# Designing a nanobody against a BLUF domain protein

The target is a BLUF domain-containing protein from Candidatus Methylophosphatis roskildensis, possibly represented here by just one domain. Its site combines strands, neighbouring loops and a helix near the end of the chain. The binder is a 126-residue nanobody.

Target sequence: MENDYESTHSIELHCLLYVSSAIRLLSEKEMEHLLSRARARNEEAGVTGILLHREGSFMQYLEGPKDGLAPIYRIIEQDPLHTGIIELINEPVSVREFPTWSMAFGTKDVRAFAYMDRHASPLHPALKPNQSVASPAVCVLNGFWNC

Starting nanobody: QVQLQESGGGLVQAGGSLRLSCAASGNNVIFVIMGWYRQAPGKERELVASIMLLGPTDYADSVKGRFTISRDNAKNTVYLQMNSLKPEDTAVYYCAALAVVRLPDEPGRSILAYYWGQGTQVTVSS

A model of the two together, with the target as the first chain:
């Protein structure tokens, strides 16, 4: 009985959003290899998200069970392909923003992802913090992509 | 509490230069995007330039090649170097920031907040 209720509500979703500097330009093959490994480990851990690359910077959003996210973040923190990680958001969330993507990817300098364009809101100077359009993480992702 | 303080505005002849500064302060806050908007009399406020925490930038078409935005993250200060100024650049210039605010009484909880400075006048004479 307890497991039935907790299996319905026992997984507390967390999210992690960070920005970092790429150490160098990755070749297409290196990027494909990195994404393939990230997608595989994310699927195993129940983690979904998006990785954005623009002007030498990465921004990555990850979501899933806390026990799945923590080991992945440790791997990310030790990845020699980027440096200067600044954690922006690391907290519980109630819904997934990217539920069907073990790791979506977008780069401004190669091609834009239509997903971000469809969900993007312009950053408007008069917007108040409590105007509900999208989660804080999506708003920051949108700012990074469309800024 | 968060504050944005602009400085560096003034009167300049066409073709001249000005450098605006905006110092941001606040506890438990990361300024993710900082930028400059301007509003001329009778017109809507428009984005001039913006810069992300780690350097991606964007500019209005009307200022590309003449204005340069930069930031010093250690000082939470954003700068707008304005060269080759034209009379149509005359406006009140506002510093703006999009910030992640970490709530001190709720560890692991953050909110998104937008902040505005009071504005600084830039006047470009013919």
């Amino acid at each position: 009985m307890e497991n039935d209720y907790e299996s319905t509500h026992s997984i507390e979703l967390h999210c992690l959003l960070y920005v970092s500097s790429a150490i160098r330009l990755l070749s297409e093959k290196e990027m494909e290899h990195l994404l393939s490994r990230a997608r595989a480990r994310n699927e195993e851990a129940g983690v979904t998200g998006i990785l954005l690359h623009r002007e030498g910077s990465f921004m990555q959003y990850l979501e899933g069970p806390k026990d799945g996210l923590a080991p992945i973040y440790r791997i990310i923190e030790q990845d020699p392909l980027h440096t200067g990680i600044i954690e922006l958001i690391n907290e519980p969330v109630s819904v997934r923003e990217f539920p069907t993507w073990s790791m979506a990817f977008g780069t401004k300098d190669v091609r834009a992802f239509a997903y971000m364009d469809r969900h993007a809101s312009p950053l408007h100077p008069a917007l108040k913090p409590n105007q509900s359009v999208a989660s804080p993480a999506v708003c920051v992702l949108n700012g990074f992509w469309n800024c | 509490q968060v504050q944005l303080q602009e400085s560096g505005g003034g009167l300049v002849q066409a073709g001249g230069s000005l450098r605006l500064s905006c110092a941001a302060s606040g506890n438990n806050v990361i300024f993710v995007i900082m930028g400059w908007y301007r509003q001329a009399p009778g017109k809507e406020r428009e984005l001039v330039a913006s810069i992300m925490l780690l350097g991606p930038t964007d500019y209005a078409d009307s200022v590309k090649g003449r204005f340069t935005i930069s930031r010093d993250n250690a000082k939470n200060t954003v700068y707008l170097q304005m060269n080759s100024l034209k009379p149509e650049d005359t406006a009140v210039y506002y510093c703006a920031a999009l910030a992640v605010v970490r709530l001190p009484d709720e560890p692991g909880r953050s909110i998104l907040a937008y902040y505005w400075g009071q504005g600084t006048q830039v006047t470009v004479s013919s």

Every structure and outcome below is computed rather than measured. Numbering runs sequentially along each chain, not by an antibody scheme. All substitutions are in the binder, and target residues are identified as such. Each mutant is made from and compared with the current lead, initially the starting nanobody.

## CDR2 and CDR3 along the target's strands

What does L53K/G108V do? In CDR2, Leu53 rests against target Ile86, while Gly108 in CDR3 grazes target Asn90, Glu91 and Pro92. The mutant is predicted to bind far worse, and no reliable bound arrangement emerges. Lysine may bring charge to a nonpolar patch, or valine may restrict a turn that glycine allows.

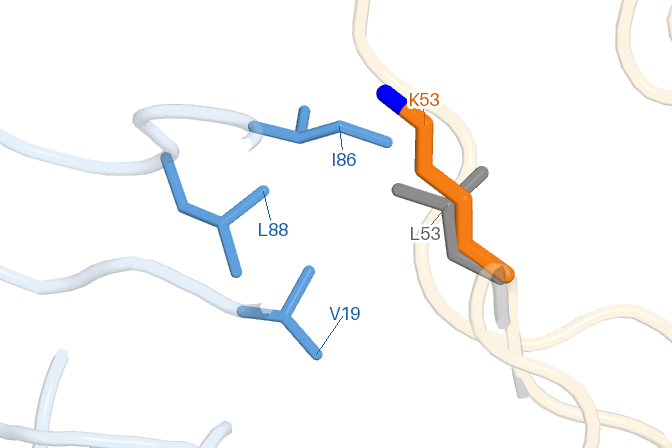
L53K is laid onto the earlier pose beside target Val19, Ile86 and Leu88, with the old side chain gray, the new one orange and target residues blue. Only one of the repeated predictions is pictured each time, with dashes for its possible hydrogen bonds; the text follows the consensus of the predictions, so the two can differ.

How does S50Y/S110E fare? Ser50 in CDR2 just reaches target Cys147, and Ser110 in CDR3 hydrogen-bonds to target Glu91 through both backbone and side chain. Predicted affinity is much lower, and the binder's placement becomes uncertain. Glutamate could repel target Glu91, though tyrosine's bulk could also be responsible.

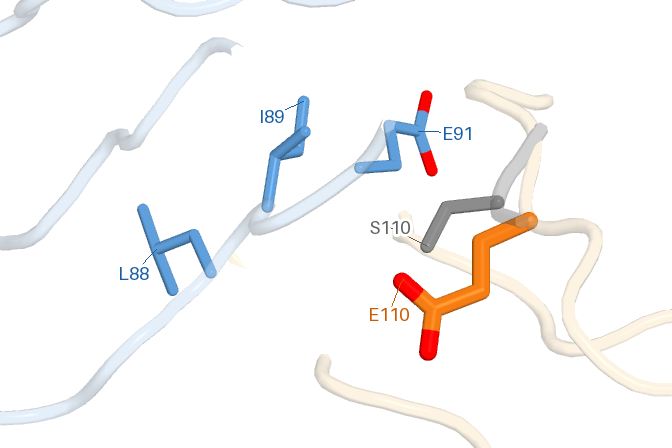
S110E is overlaid on the earlier pose near target Leu88, Ile89 and Glu91.

What follows from R102K/A113Y in CDR3? Arg102 hydrogen-bonds to the backbone of target Glu87, and Ala113 has no steady partner. Predicted affinity is essentially unchanged, so the starting design stays. Lys102 bonds to the backbone of target Leu88 instead, Tyr113 finds no lasting contact, and Val100 loses target Ile89. One backbone bond seems to substitute for the other.

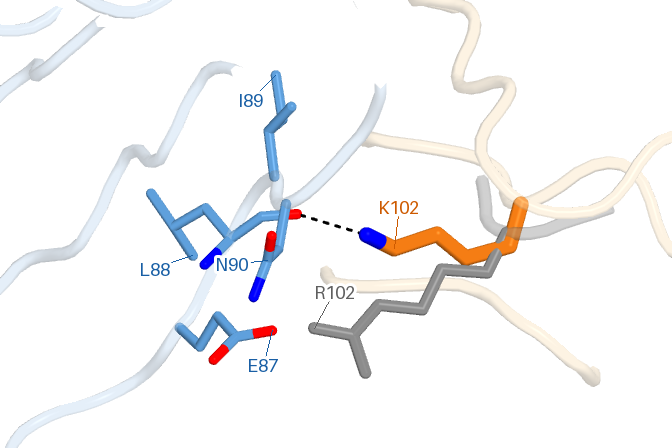
R102K is shown beside target Glu87, Leu88, Ile89 and Asn90.

What about V100I/R102K? Val100 lies against target Ile89, and Arg102 again starts at the backbone of target Glu87. This pair is predicted to boost binding and becomes the current lead. Ile100 reaches target Leu88, Ile89 and Val140, and Lys102 bonds to the backbone of target Leu88, although Val32 loses that residue. Since the previous lysine mutant brought no gain, isoleucine's extra carbon filling a hydrophobic space is the likelier explanation.

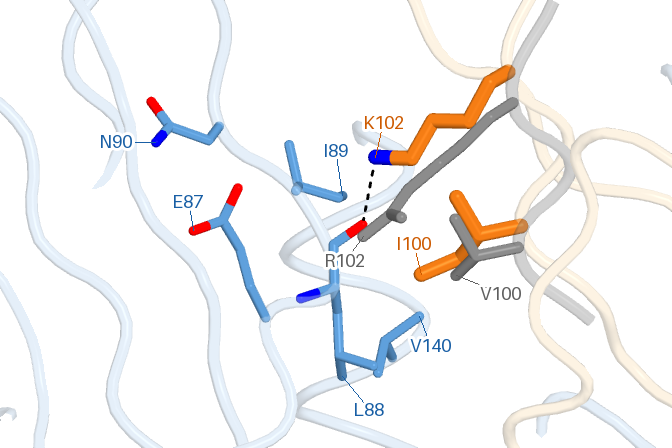
V100I/R102K is shown with target Glu87, Leu88, Ile89, Asn90 and Val140.

## The CDR2 tip and CDR1

How does L54H/D58F change things? Leu54 nestles against target Val19, Ser20 and Ile86, with a backbone hydrogen bond to target Ser57. Asp58 starts out against target Cys147. The pair is predicted to diminish binding sharply, leaving no dependable model of the complex. Polar histidine may suit leucine's niche poorly, but phenylalanine's contribution cannot be separated.

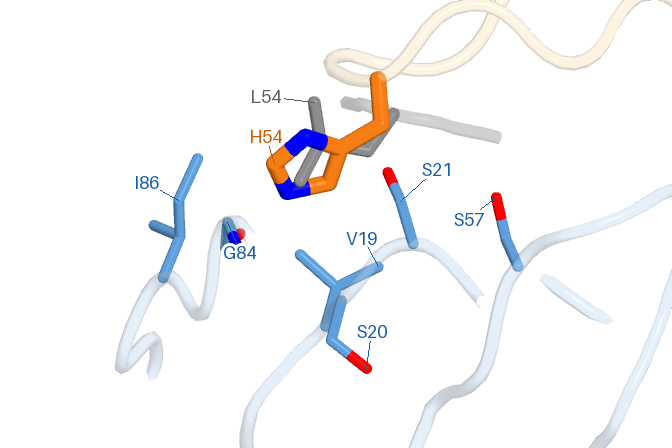
L54H is shown near target Val19, Ser20, Ser21, Ser57, Gly84 and Ile86.

Where does I30L/G108L lead? Ile30 in CDR1 contacts target Leu88, and Gly108 skims target Glu91 and Pro92. Predicted affinity decreases. Both leucines keep those contacts, while Lys102 trades its bond to the backbone of target Leu88 for a salt bridge with target Glu91. That trade may be unfavorable, since an exposed salt bridge often contributes little.

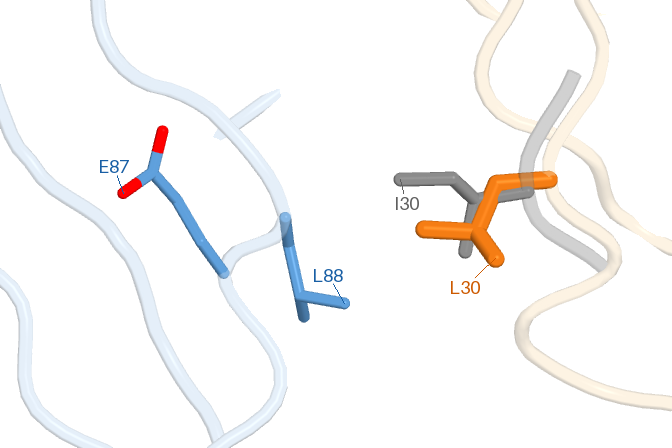
I30L is shown beside target Glu87 and Leu88.

What is the effect of L53F/L98I? Leu53 touches target Ile86, whereas Leu98 in CDR3 has no steady contact. The mutant is predicted to bind worse. Phe53 adds target Val19 and Ile98 remains unengaged, but Ile33 in CDR1 loses target Gly143. The larger ring may gain its contact by displacing the binder elsewhere.

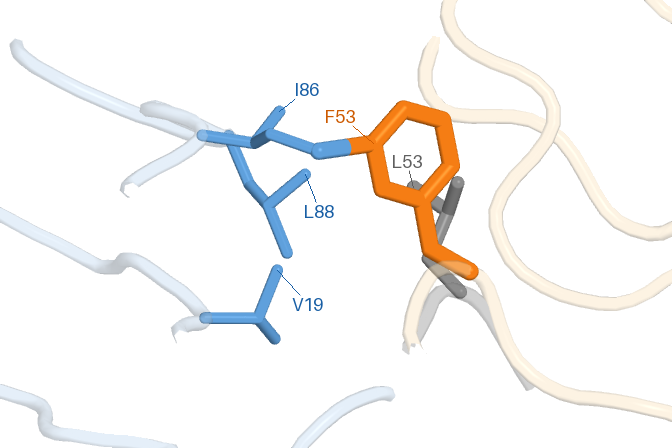
L53F is shown with target Val19, Ile86 and Leu88.

## Around the target's Phe144 and the CDR2 turn

What happens with S50G/M52T? Ser50 brushes target Cys147, and Met52 lies against target Met59 and Phe144. Predicted affinity decreases steeply. Neither new residue holds a contact, the binder shifts, and Leu54 loses its backbone bond to target Ser57. Threonine is probably too polar for this hydrophobic spot, and glycine may loosen the strand.

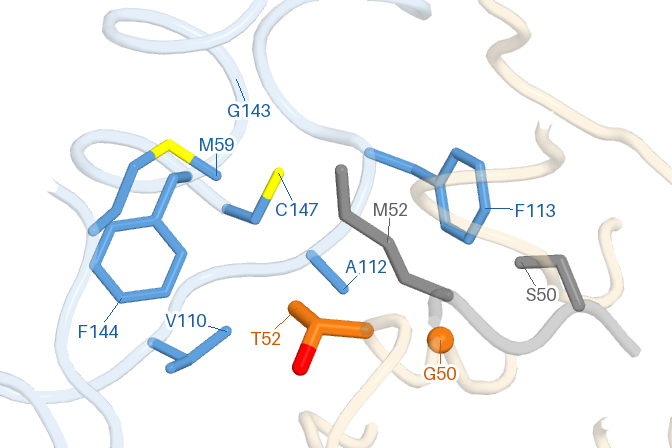
S50G/M52T is shown with target Met59, Val110, Ala112, Phe113, Gly143, Phe144 and Cys147.

And with M52V/A99V? Met52 again starts against target Met59 and Phe144, while Ala99 in CDR3 has no steady partner. Predicted affinity is higher, and both substitutions join the current lead. Val52 keeps only target Phe144, Val99 makes no lasting contact, and framework Trp116 gains target Pro125. Valine resembles threonine in shape but lacks its hydroxyl, so a compact nonpolar group may let the binder settle closer. Val99 could also help by supporting the loop.

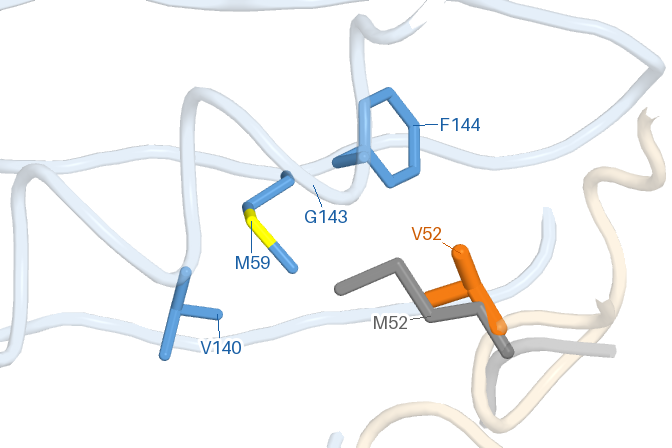
M52V is shown beside target Met59, Val140, Gly143 and Phe144.

How does P56I/V101I compare? Pro56 in CDR2 meets target Arg54, Glu55, Ser57 and Phe144, and Val101 in CDR3 has no regular contact. The mutant is predicted to bind worse. Ile56 keeps all those partners and Ile101 gains none. However, Leu54 loses target Ile86 and its backbone bond to target Ser57, and Thr57 loses its backbone bond to target Glu55. Proline's rigid ring probably positions these neighbours.

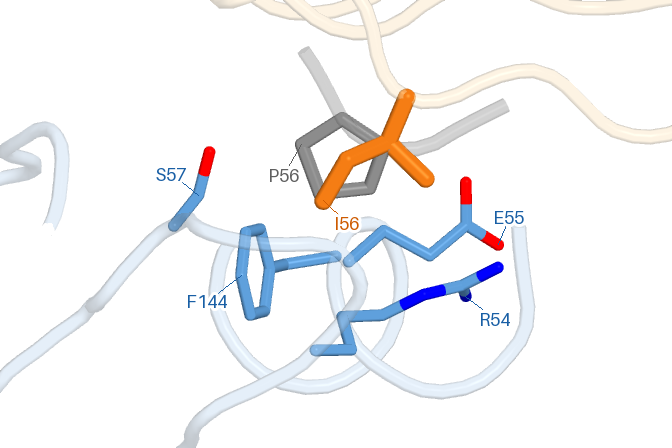
P56I is shown with target Arg54, Glu55, Ser57 and Phe144.

What does P56I/Y114Q bring? Pro56 has the same partners, and in the current lead Tyr114 of CDR3 lies across target Pro122, Leu123 and Pro125. Predicted affinity is far lower. Gln114 holds no contact and Ile56 loses target Ser57, while Ile33 loses target Leu123 and Val52 loses target Phe144. Leu54's backbone bond disappears again, implicating P56I. The steeper decline plausibly reflects removing an aromatic ring from a nonpolar loop.

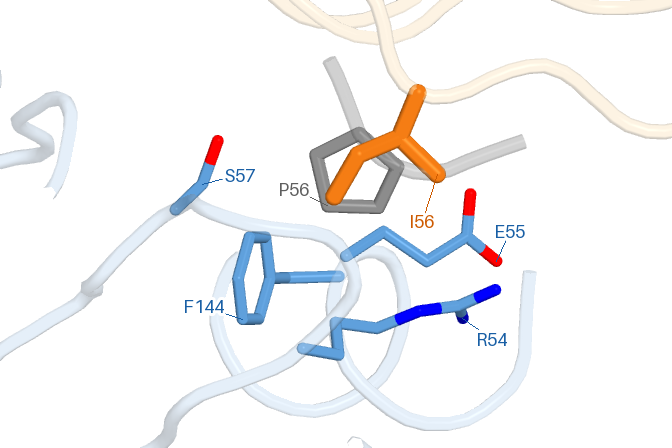
P56I in this mutant is shown beside target Arg54, Glu55, Ser57 and Phe144.

What comes of L54Y/G55A? Leu54 occupies its niche at target Val19, Ser20 and Ile86, and Gly55 lightly touches target Glu55 and Ser57. The pair is predicted to diminish binding. Tyr54 retains leucine's contacts and adds packing and a hydrogen bond at the backbone of target Gly84, while Ala55 grazes only target Glu55. Elsewhere, Ile33 loses target Leu123, Trp116 loses target Pro125, and Asp58 loses a salt bridge to target Arg54. Added bulk at the tip may tilt the binder.

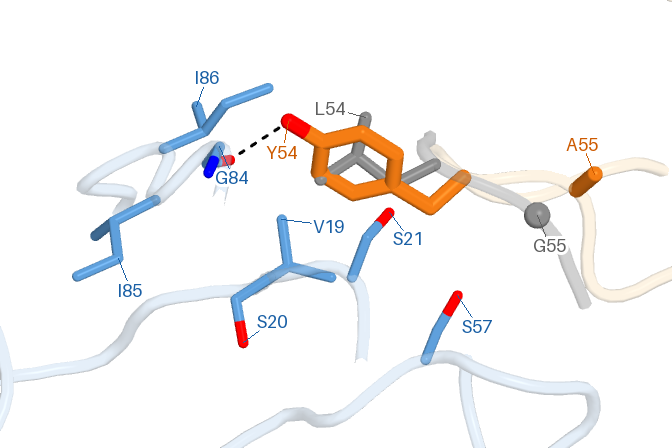
L54Y/G55A is shown with target Val19, Ser20, Ser21, Ser57, Gly84, Ile85 and Ile86.

How does V52G/L98Y turn out? Val52 contacts target Phe144, and Leu98 now just reaches target Pro122 and Leu123. The mutant is predicted to bind much worse. Gly52 has no steady partner and Tyr98 only brushes target Cys139. Leu54 loses target Ile86, Thr57 its bond to target Glu55, and Asp58 its salt bridge. Glycine probably leaves a cavity that unsettles CDR2, though tyrosine may contribute.

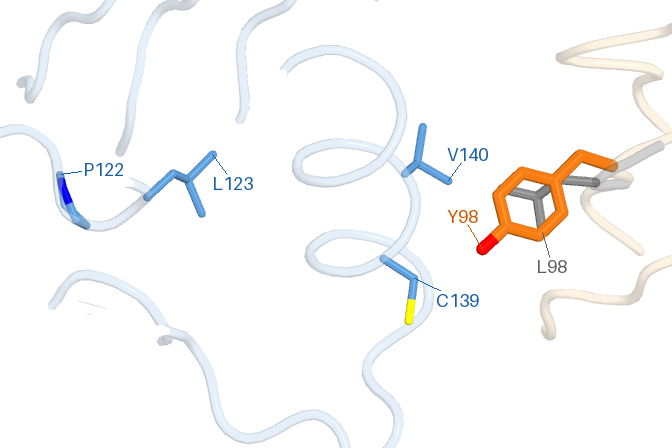
L98Y is shown near target Pro122, Leu123, Cys139 and Val140.

## The target's helix and neighbouring surfaces

What does I100L/L112F do in CDR3? Ile100 touches target Leu88, Ile89 and Val140, and Leu112 rests on target Pro136 and Cys139. Predicted affinity decreases. Both replacements keep the same partners, and the distant Asp58 salt bridge disappears. The local contacts do not explain this result.

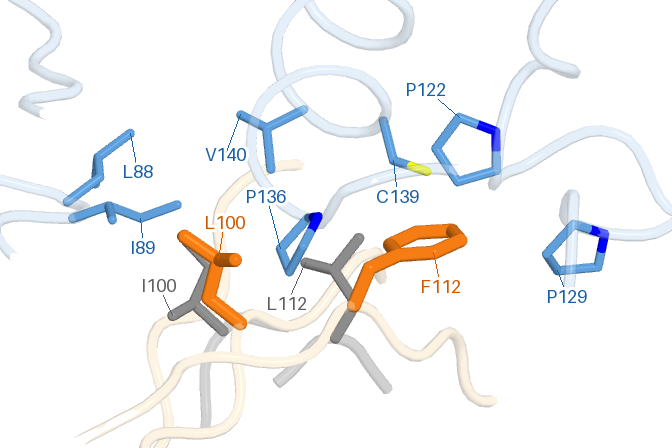
I100L/L112F is shown with target Leu88, Ile89, Pro122, Pro129, Pro136, Cys139 and Val140.

What about I100P/Y114F? Ile100 sits in that same hydrophobic cluster, and Tyr114 covers target Pro122, Leu123 and Pro125. Predicted affinity is drastically lower, with no trustworthy placement of the binder. Proline may distort the CDR3 backbone, which seems more disruptive than losing tyrosine's hydroxyl, but neither substitution is tested alone.

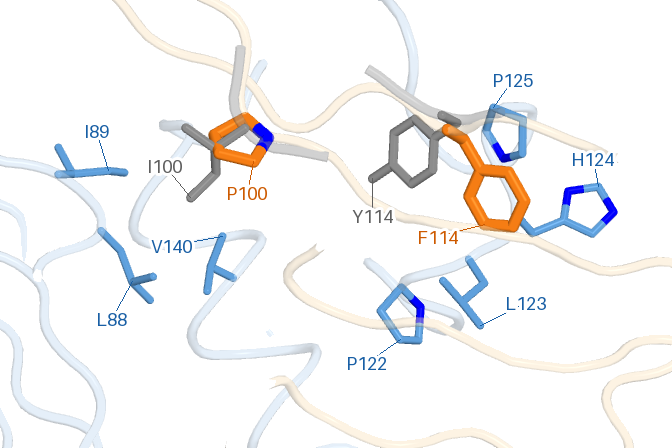
I100P/Y114F is laid onto the earlier pose near target Leu88, Ile89, Pro122, Leu123, His124, Pro125 and Val140.

How does L53M/R109M fare? Leu53 contacts target Ile86, and Arg109 in CDR3 grazes target Glu91. The mutant is predicted to bind worse. Met53 adds target Val19 and Met109 still grazes target Glu91, but Ile33 loses target Leu123 and Trp116 loses target Pro125. As with phenylalanine, extra reach at position 53 may cost contacts elsewhere. Losing a positive charge near glutamate could also matter.

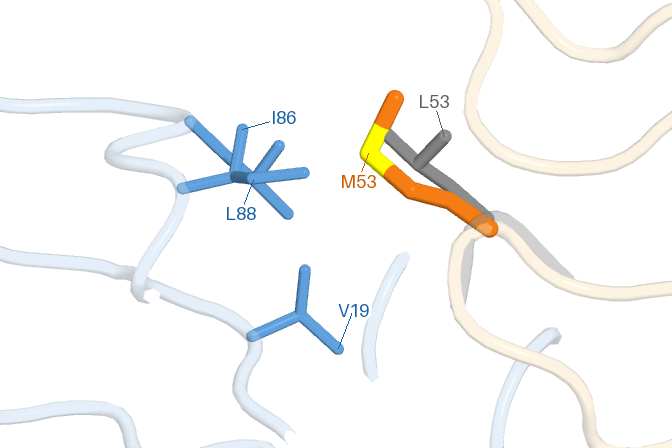
L53M is shown beside target Val19, Ile86 and Leu88.

## What this target wants from a binder

The best design carries M52V/A99V/V100I/R102K. It is predicted to bind better than the starting nanobody, and its interface is modelled with confidence.

Final nanobody: QVQLQESGGGLVQAGGSLRLSCAASGNNVIFVIMGWYRQAPGKERELVASIVLLGPTDYADSVKGRFTISRDNAKNTVYLQMNSLKPEDTAVYYCAALVIVKLPDEPGRSILAYYWGQGTQVTVSS

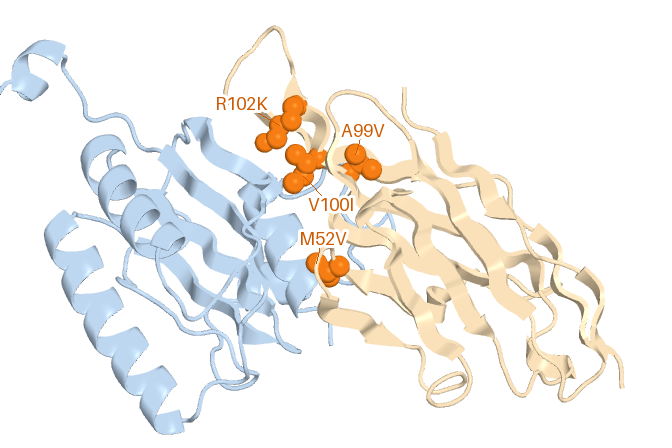
The final complex shows the target in pale blue and the binder in pale orange, with side chains that differ from the start as orange spheres.

In CDR2, the predictions favor a compact hydrophobic residue at 52 against target Phe144, and leucines at 53 and 54 around target Ile86. They favor keeping Gly55 and Pro56, which appear to position backbone bonds to target Arg54, Glu55 and Ser57. Asp58 supplies a salt bridge to target Arg54.

In CDR3, they favor isoleucine at 100 among target Leu88, Ile89 and Val140, a basic hydrogen-bond donor at 102, serine at 110 beside target Glu91, and leucine at 112 on the helix. Tyr114, joined by Ile33 and framework Tyr37 and Trp116, covers the target loop from Ser121 to Pro125.

The predictions argue against charge or extra bulk at the CDR2 tip, glycine or threonine at 52, proline at 100, an acid at 110 and glutamine at 114. Because substitutions come in pairs, these individual preferences remain inferences. Across the series, the predictions favor modest hydrophobic adjustments that preserve the whole interface over larger side chains that gain a local contact while losing others.